# Reading mutants of a minibinder against a HEPN domain-containing protein

The target is a HEPN domain-containing protein.

Target sequence: MKRVSKEWIKIAMEDLRSAECLFTFSLYRMVCYHAQQAVEKILKATLTEHEAEFSRTHNILDLCNAVEKAGHKAPLIAEDAIFLNSIYRARYPSDLGLLPSGEPTKEDADKALAIAKNVKNWLKDIEREHR

Starting binder sequence: MTADQFRRMIAILPKSDDGMLQDHHEAVKVLLALAETGKLSDVPADQLQRLYATMYEYLKENGYDDLVAIMEE

A model of the two together, with the target as the first chain:
Amino acid sequence: MKRVSKEWIKIAMEDLRSAECLFTFSLYRMVCYHAQQAVEKILKATLTEHEAEFSRTHNILDLCNAVEKAGHKAPLIAEDAIFLNSIYRARYPSDLGLLPSGEPTKEDADKALAIAKNVKNWLKDIEREHR
Amino acid sequence: MTADQFRRMIAILPKSDDGMLQDHHEAVKVLLALAETGKLSDVPADQLQRLYATMYEYLKENGYDDLVAIMEE
Repeated sequence: MKRVSKEWIKIAMEDLRSAECLFTFSLYRMVCYHAQQAVEKILKATLTEHEAEFSRTHNILDLCNAVEKAGHKAPLIAEDAIFLNSIYRARYPSDLGLLPSGEPTKEDADKALAIAKNVKNWLKDIEREHR
Repeated sequence: MTADQFRRMIAILPKSDDGMLQDHHEAVKVLLALAETGKLSDVPADQLQRLYATMYEYLKENGYDDLVAIMEE
């Protein structure tokens, strides 16, 4: 595994630990943020490992598309990618793209964590298959 | 970090529609409550350090220099 990919994975695991910690403090927006960061970094690590090009982006859907071009099934569906990119920015009703509007909930944080853990497991499955 | 640092961070929090900043404000309120009740030492040290690190990283990367300065005391 390339050193750059190892660094992305290390930071991604720190984000996941942060999300789990923040959940115990009921800080659900921060949970969603760090879950999103973990997924983004895992996808970037995968792309870096396969020398695939990707833009400097926080758009998880674009990263999923790049992962598929690199020869792997994307680890999450488009709906979940959009959810991760938008949920931590949810706020009062004038914030477009989220309904019901308002602060991220415990359910939102649970969903974000579940997606991130599935992506972590997907990474382990890819590494196992590559061997 | 101390209760005094948490109180001063709360006092200088800028008005913002940045939801992440507002959640960091809630995190500081939780920390202050724990410090004022003598329960901050009951939080596992690695969890507390992780929370401080997430706050520091966000505040520093987003230019909240006055808040960062209080954390760095």

Every structure and outcome here reflects a computed view of the interface, and none is a laboratory measurement.

## 1. E26→W

What happens when binder E26 becomes tryptophan?

Prediction: E26→W is expected to reduce affinity, so the starting binder remains the baseline. The glutamate only grazes target L27, yet with tryptophan the binder cannot be placed reliably. So light a contact does not explain the loss, though the bulky ring may be hard to accommodate.

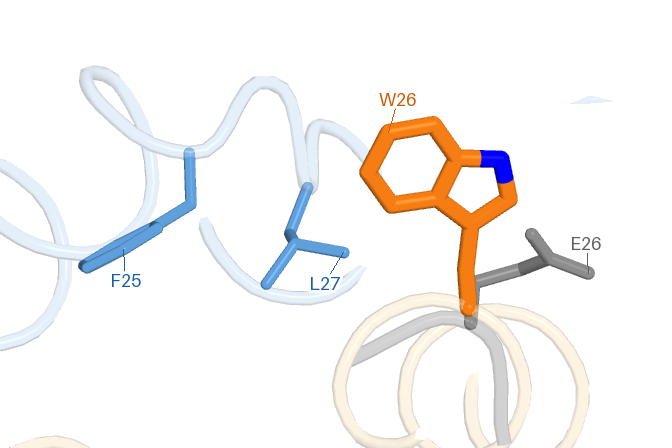
E26→W laid onto the baseline pose, with the old side chain gray, the new one orange, and target F25 and L27 blue. The close-ups each come from a single predicted structure, whose polar contacts are dashed; the text counts only contacts that most of the models share.

## 2. D17→I and D23→L

How does the binder fare with two aspartates made hydrophobic?

Prediction: D17→I with D23→L gives a predicted loss. Binder D17, in a loop, just brushes target R91 and Y92. Binder D23, on helix 2, forms a salt bridge with target R29 and hydrogen-bonds to its backbone. Leucine can do neither, which may be why the mutant has no dependable pose, although neither mutation is tested alone.

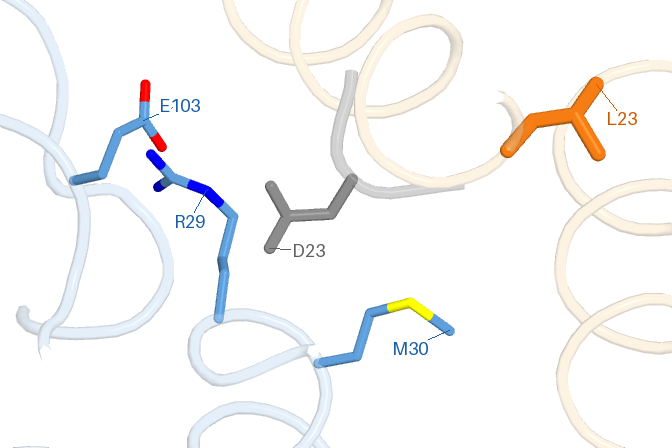
D23→L laid onto the baseline pose, near target R29, M30 and E103.

## 3. G19→P and E57→R

What follows from a proline in binder helix 2 and a charge reversal in helix 3?

Prediction: With G19→P and E57→R, predicted binding is improved, and both enter the baseline. Binder P19 rests against target R29, where glycine made a backbone hydrogen bond. Binder E57 had no lasting partner, whereas the positive R57 forms a salt bridge with target D15. Binder V43 also meets target F25. Either mutation could supply the gain.

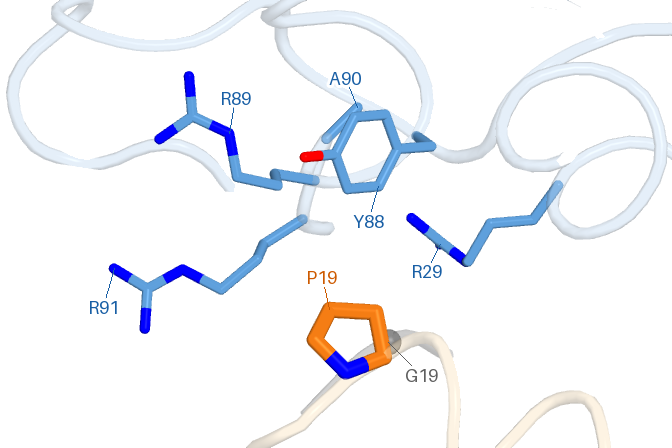
G19→P beside target R29, Y88, R89 and R91.

## 4. L51→V and R57→M

How do valine and methionine compare with the baseline residues on binder helix 3?

Prediction: L51→V with R57→M brings a large predicted loss. In the baseline, binder L51 lies against target F25 and binder R57 pairs with target D15; the mutant's placement is uncertain. Valine has less reach and methionine has no charge, so both may contribute.

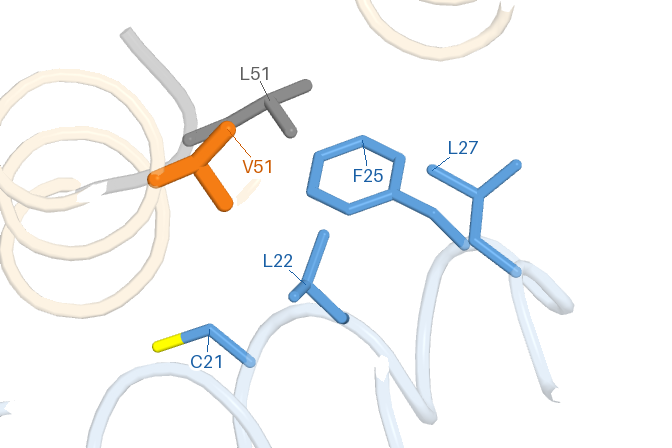
L51→V among target C21, L22, F25 and L27.

## 5. M20→Q and T54→S

What is the effect of glutamine at binder position 20 and serine at 54?

Prediction: M20→Q with T54→S is expected to reduce affinity sharply. Binder M20 nestles among target R29, M30, Y33 and Y88, while binder T54 touches target H34 and hydrogen-bonds to target S18. No convincing complex emerges for the mutant. Glutamine is more polar and serine lacks threonine's methyl group, so lost nonpolar packing is a plausible cause.

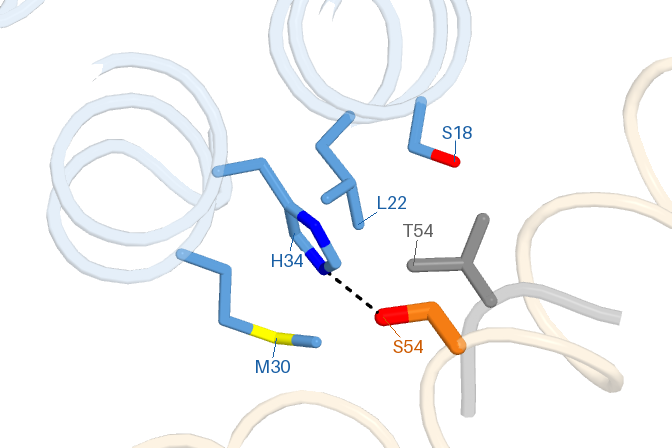
T54→S with target S18, L22, M30 and H34.

## 6. M20→Y and T54→Y

What if the same two positions both carry tyrosine?

Prediction: The predicted effect of M20→Y with T54→Y is strongly negative. Binder M20 and T54 already sit against the target, near its Y33 and H34 respectively, and the mutant finds no reliable arrangement. One or both rings may be too large for the space.

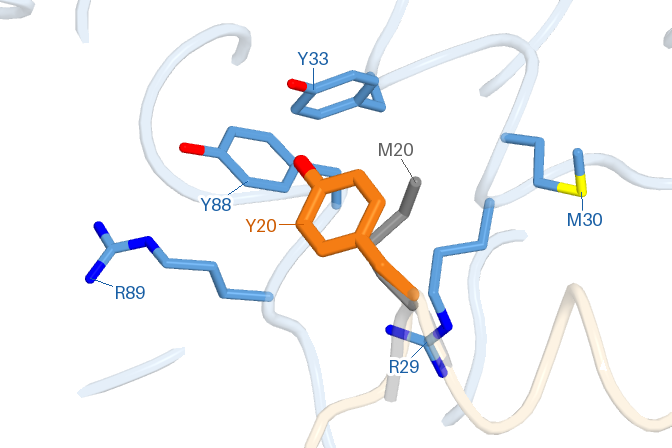
M20→Y laid onto the baseline pose, among target R29, M30, Y33 and Y88.

## 7. P19→Y and R57→Q

Where does a binder with Y19 and Q57 stand?

Prediction: P19→Y with R57→Q reduces predicted binding, so the baseline keeps P19 and R57. Tyrosine retains the contact with target R29 and adds target R91, but glutamine drops the salt bridge to target D15. Binder Y58 also leaves target Y33. The missing charge pair may matter, but its effect cannot be separated from that of losing proline.

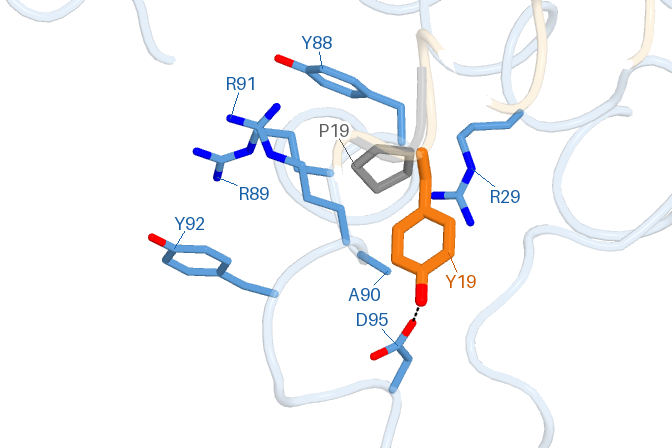
P19→Y near target R29, R89, R91 and Y92.

## 8. L59→Q

Does it matter if binder L59, on helix 3, becomes polar?

Prediction: L59→Q yields a large predicted gain and joins the baseline. Neither leucine nor glutamine keeps steady contact with the target. Elsewhere, binder P19 and D23 gain backbone-mediated hydrogen bonds with target R29, and D23 reaches target L27 while losing its salt bridge to R29. The benefit appears indirect, perhaps through how the helices settle, and the contacts do not establish its cause.

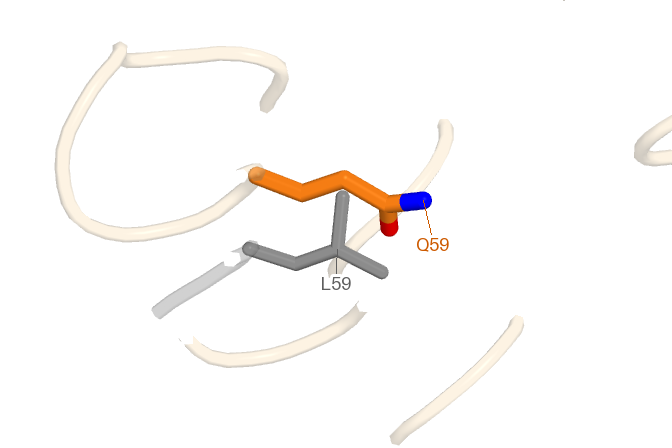
L59→Q, with no target residue near enough to be drawn.

## 9. P19→T and E26→R

How does binder helix 2 respond to threonine and arginine?

Prediction: Predicted binding is greatly reduced by P19→T with E26→R. Binder P19 now lies against target R29, R89 and R91; threonine gives up that packing and adds a hydrogen bond to R29. Binder R26 forms a salt bridge with target E103, where glutamate merely skimmed target L27. These polar links apparently fail to offset lost packing, including that of binder V43 with target F25.

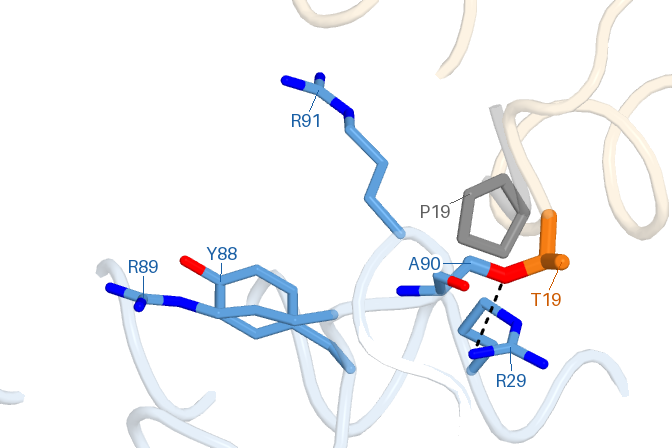
P19→T alongside target R29, Y88, R89 and R91.

## 10. L51→I

What comes of exchanging binder L51 for its isomer?

Prediction: L51→I causes a large predicted loss. Both side chains touch target F25, and binder M20 even gains target Y88, so the contacts leave the result unexplained. Isoleucine, like the valine in mutant 4, branches close to the backbone, which may suit this helical site poorly.

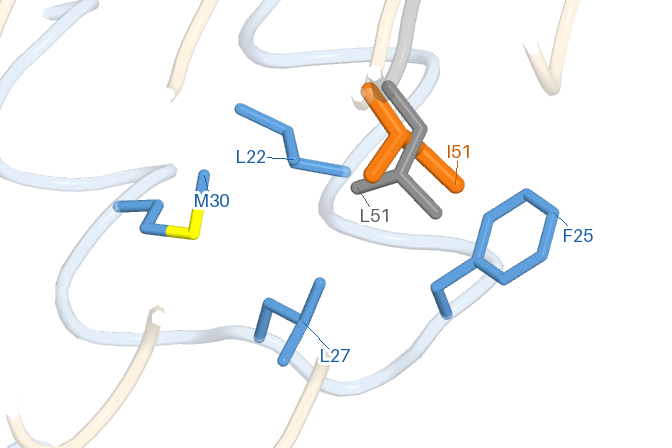
L51→I facing target L22, F25, L27 and M30.

## 11. E26→R and R50→K

What does arginine at binder position 26 do when paired with lysine at 50?

Prediction: E26→R with R50→K is expected to reduce affinity substantially. Binder E26 hardly meets target L27, but R50, on binder helix 3, forms a salt bridge with target E14 and hydrogen-bonds to that residue's backbone and to target S18. The mutant has no trustworthy pose. Lysine may be unable to reproduce this network, though E26→R appears in mutant 9 too and could share the blame.

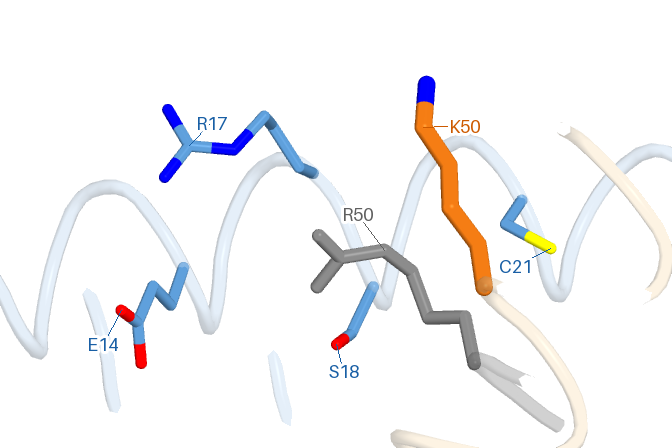
R50→K with target E14, R17, S18 and C21.

## 12. P19→S

How does serine alone compare with binder P19?

Prediction: P19→S has a strongly negative predicted effect. Serine stays against target R29 and adds a hydrogen bond there, but lacks proline's packing with target R89 and R91. Binder V43 again parts from target F25. As with threonine, the added bond seems a poor substitute for the ring.

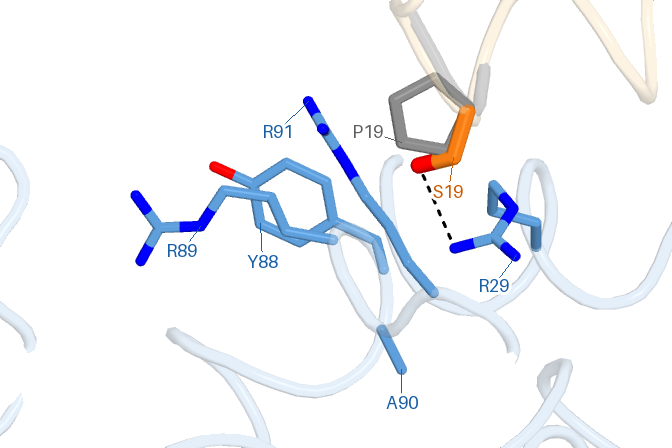
P19→S next to target R29, Y88, R89 and R91.

## 13. R50→H

What changes with histidine at binder position 50?

Prediction: R50→H greatly reduces predicted binding. Histidine touches and hydrogen-bonds to target R17, but arginine's links to target E14, S18 and C21 disappear. A shorter, mostly neutral ring may take up room here while offering too little in return.

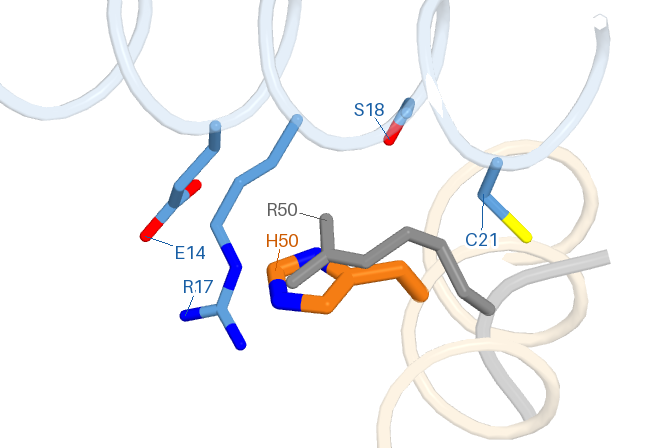
R50→H beside target E14, R17, S18 and C21.

## 14. D23→E

What if binder D23 keeps its charge and grows by one carbon?

Prediction: D23→E produces a large predicted loss. Like aspartate, glutamate hydrogen-bonds to the backbone of target R29 and M30, and it adds the backbone of target Y28 and a salt bridge with R29. However, binder P19 loses its hydrogen bond, binder H24 leaves target M30, and binder Q47 leaves target C21. The extra length may displace the surrounding interface.

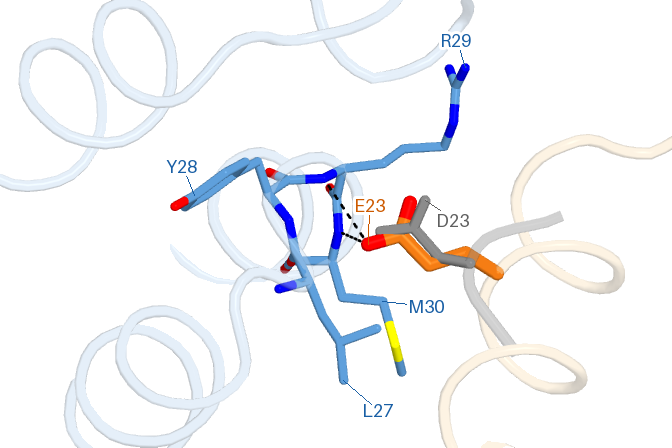
D23→E against target L27, Y28, R29 and M30.

## 15. D23→I

How does a nonpolar side chain fare at the same position?

Prediction: For D23→I, the predicted effect is strongly negative. Isoleucine's side chain cannot make aspartate's hydrogen bonds to the backbone of target R29 and M30, and the binder's position becomes uncertain. Together with the leucine and glutamate mutants, this suggests a need for both polarity and short reach.

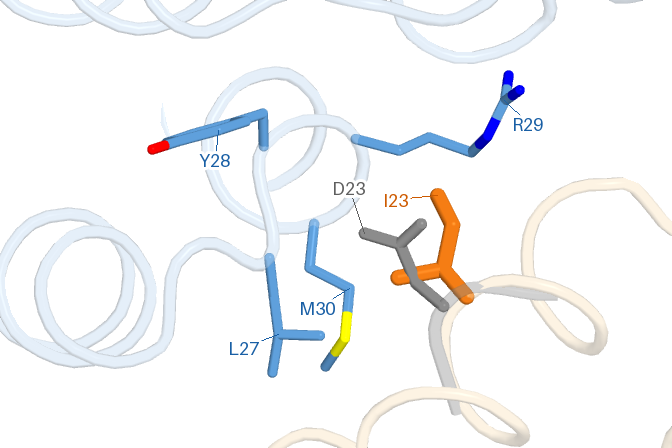
D23→I laid onto the baseline pose, by target L27, Y28, R29 and M30.

## 16. T54→Y

What does tyrosine at binder position 54 do by itself?

Prediction: T54→Y is expected to reduce affinity greatly. Threonine fits against target L22 and H34, while the tyrosine mutant cannot be docked with confidence. Crowding is a likely reason. This mutation could account for the result in mutant 6, leaving the effect of M20→Y unresolved.

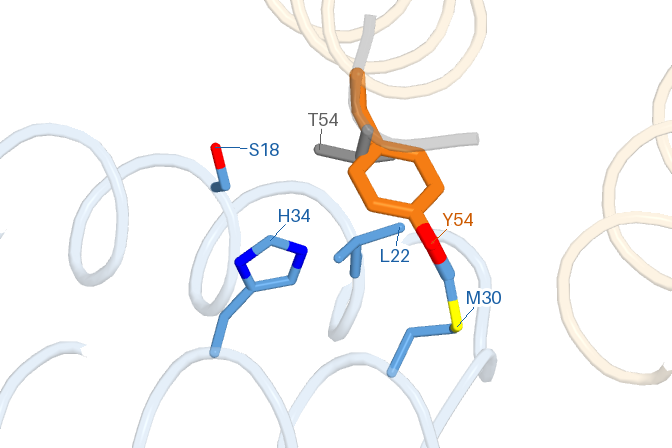
T54→Y among target S18, L22, M30 and H34.

## 17. P19→L

How does leucine compare with binder P19?

Prediction: A large predicted loss follows P19→L. Leucine preserves the packing with target R29, R89 and R91 but loses the backbone hydrogen bond to R29. Farther away, binder R50 lets go of target E14. Since aromatic, polar and aliphatic replacements all fall short, proline's contribution may be its constraint on the backbone.

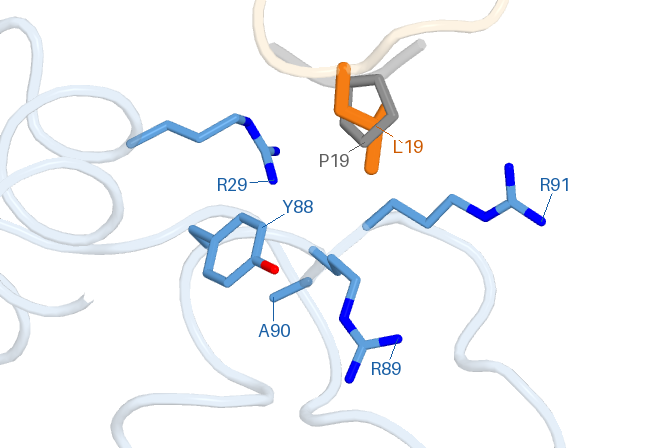
P19→L near target R29, Y88, R89 and R91.

## 18. R50→G

What happens when the side chain of binder R50 is removed?

Prediction: R50→G is expected to enhance affinity and is carried forward. Glycine makes only glancing contact with target E14, R17 and S18, and the binder shifts. Binder D23 regains its salt bridge with target R29, binder E26 and A27 settle against target L27 and M30 respectively, and binder P19 leaves target R29 and R91.

Arginine bonded well but held a positive charge near target R17. Glycine may relieve that repulsion and free space for a new fit, which the bulkier lysine and histidine would not allow.

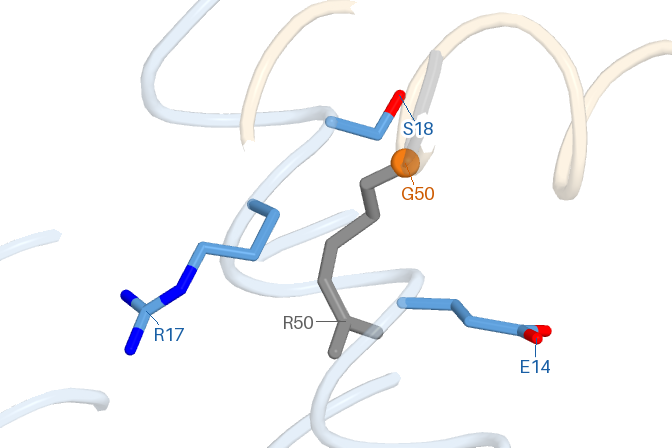
R50→G with the earlier binder laid onto the mutant's pose, beside target E14, R17 and S18.

## What this target wants from a binder

The best design overall is mutant 18, which carries G19→P, R50→G, E57→R and L59→Q. It shows a large predicted gain over the start and has a confidently modelled interface.

Final binder sequence: MTADQFRRMIAILPKSDDPMLQDHHEAVKVLLALAETGKLSDVPADQLQGLYATMYRYQKENGYDDLVAIMEE

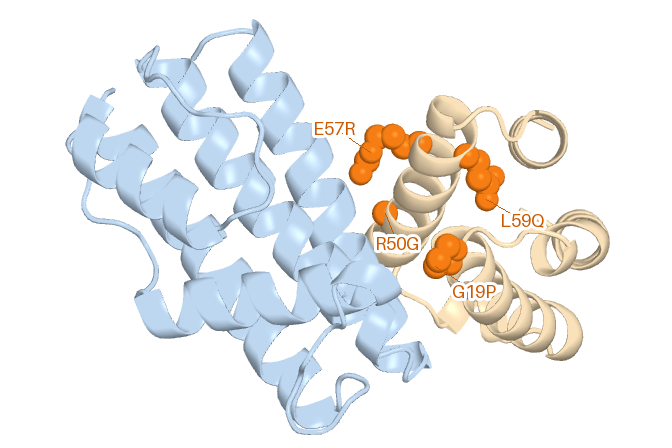
The whole final complex, with the target pale blue, the binder pale orange, and side chains that differ from the start as orange spheres.

The predictions favor nonpolar packing around target F25, supplied by binder V30, L31, L34 and L51, with L51 also reaching target C21 and L22. Leucine is preferred to isoleucine at position 51. On binder helix 2, M20 covers target Y33, and position 23 favors a short acidic side chain that pairs with target R29 and lies against target M30.

On binder helix 3, the predictions favor a compact threonine at 54, hydrogen-bonded to target S18 and touching target H34. Complementary charges complete the modelled interface: binder R57 meets target E14 and D15, and binder D46 meets target R17. Binder V30, L31, L34 and D46 are never varied, and M20 and R57 change only alongside other mutations, so their individual importance is less certain.

The predictions also favor binder P19, G50 and Q59, which have little direct contact in the final complex and may act through shape and positioning. They argue against a bulky ring at 54, a longer or nonpolar residue at 23, histidine at 50, and replacing P19, although these comparisons all precede the shift in pose.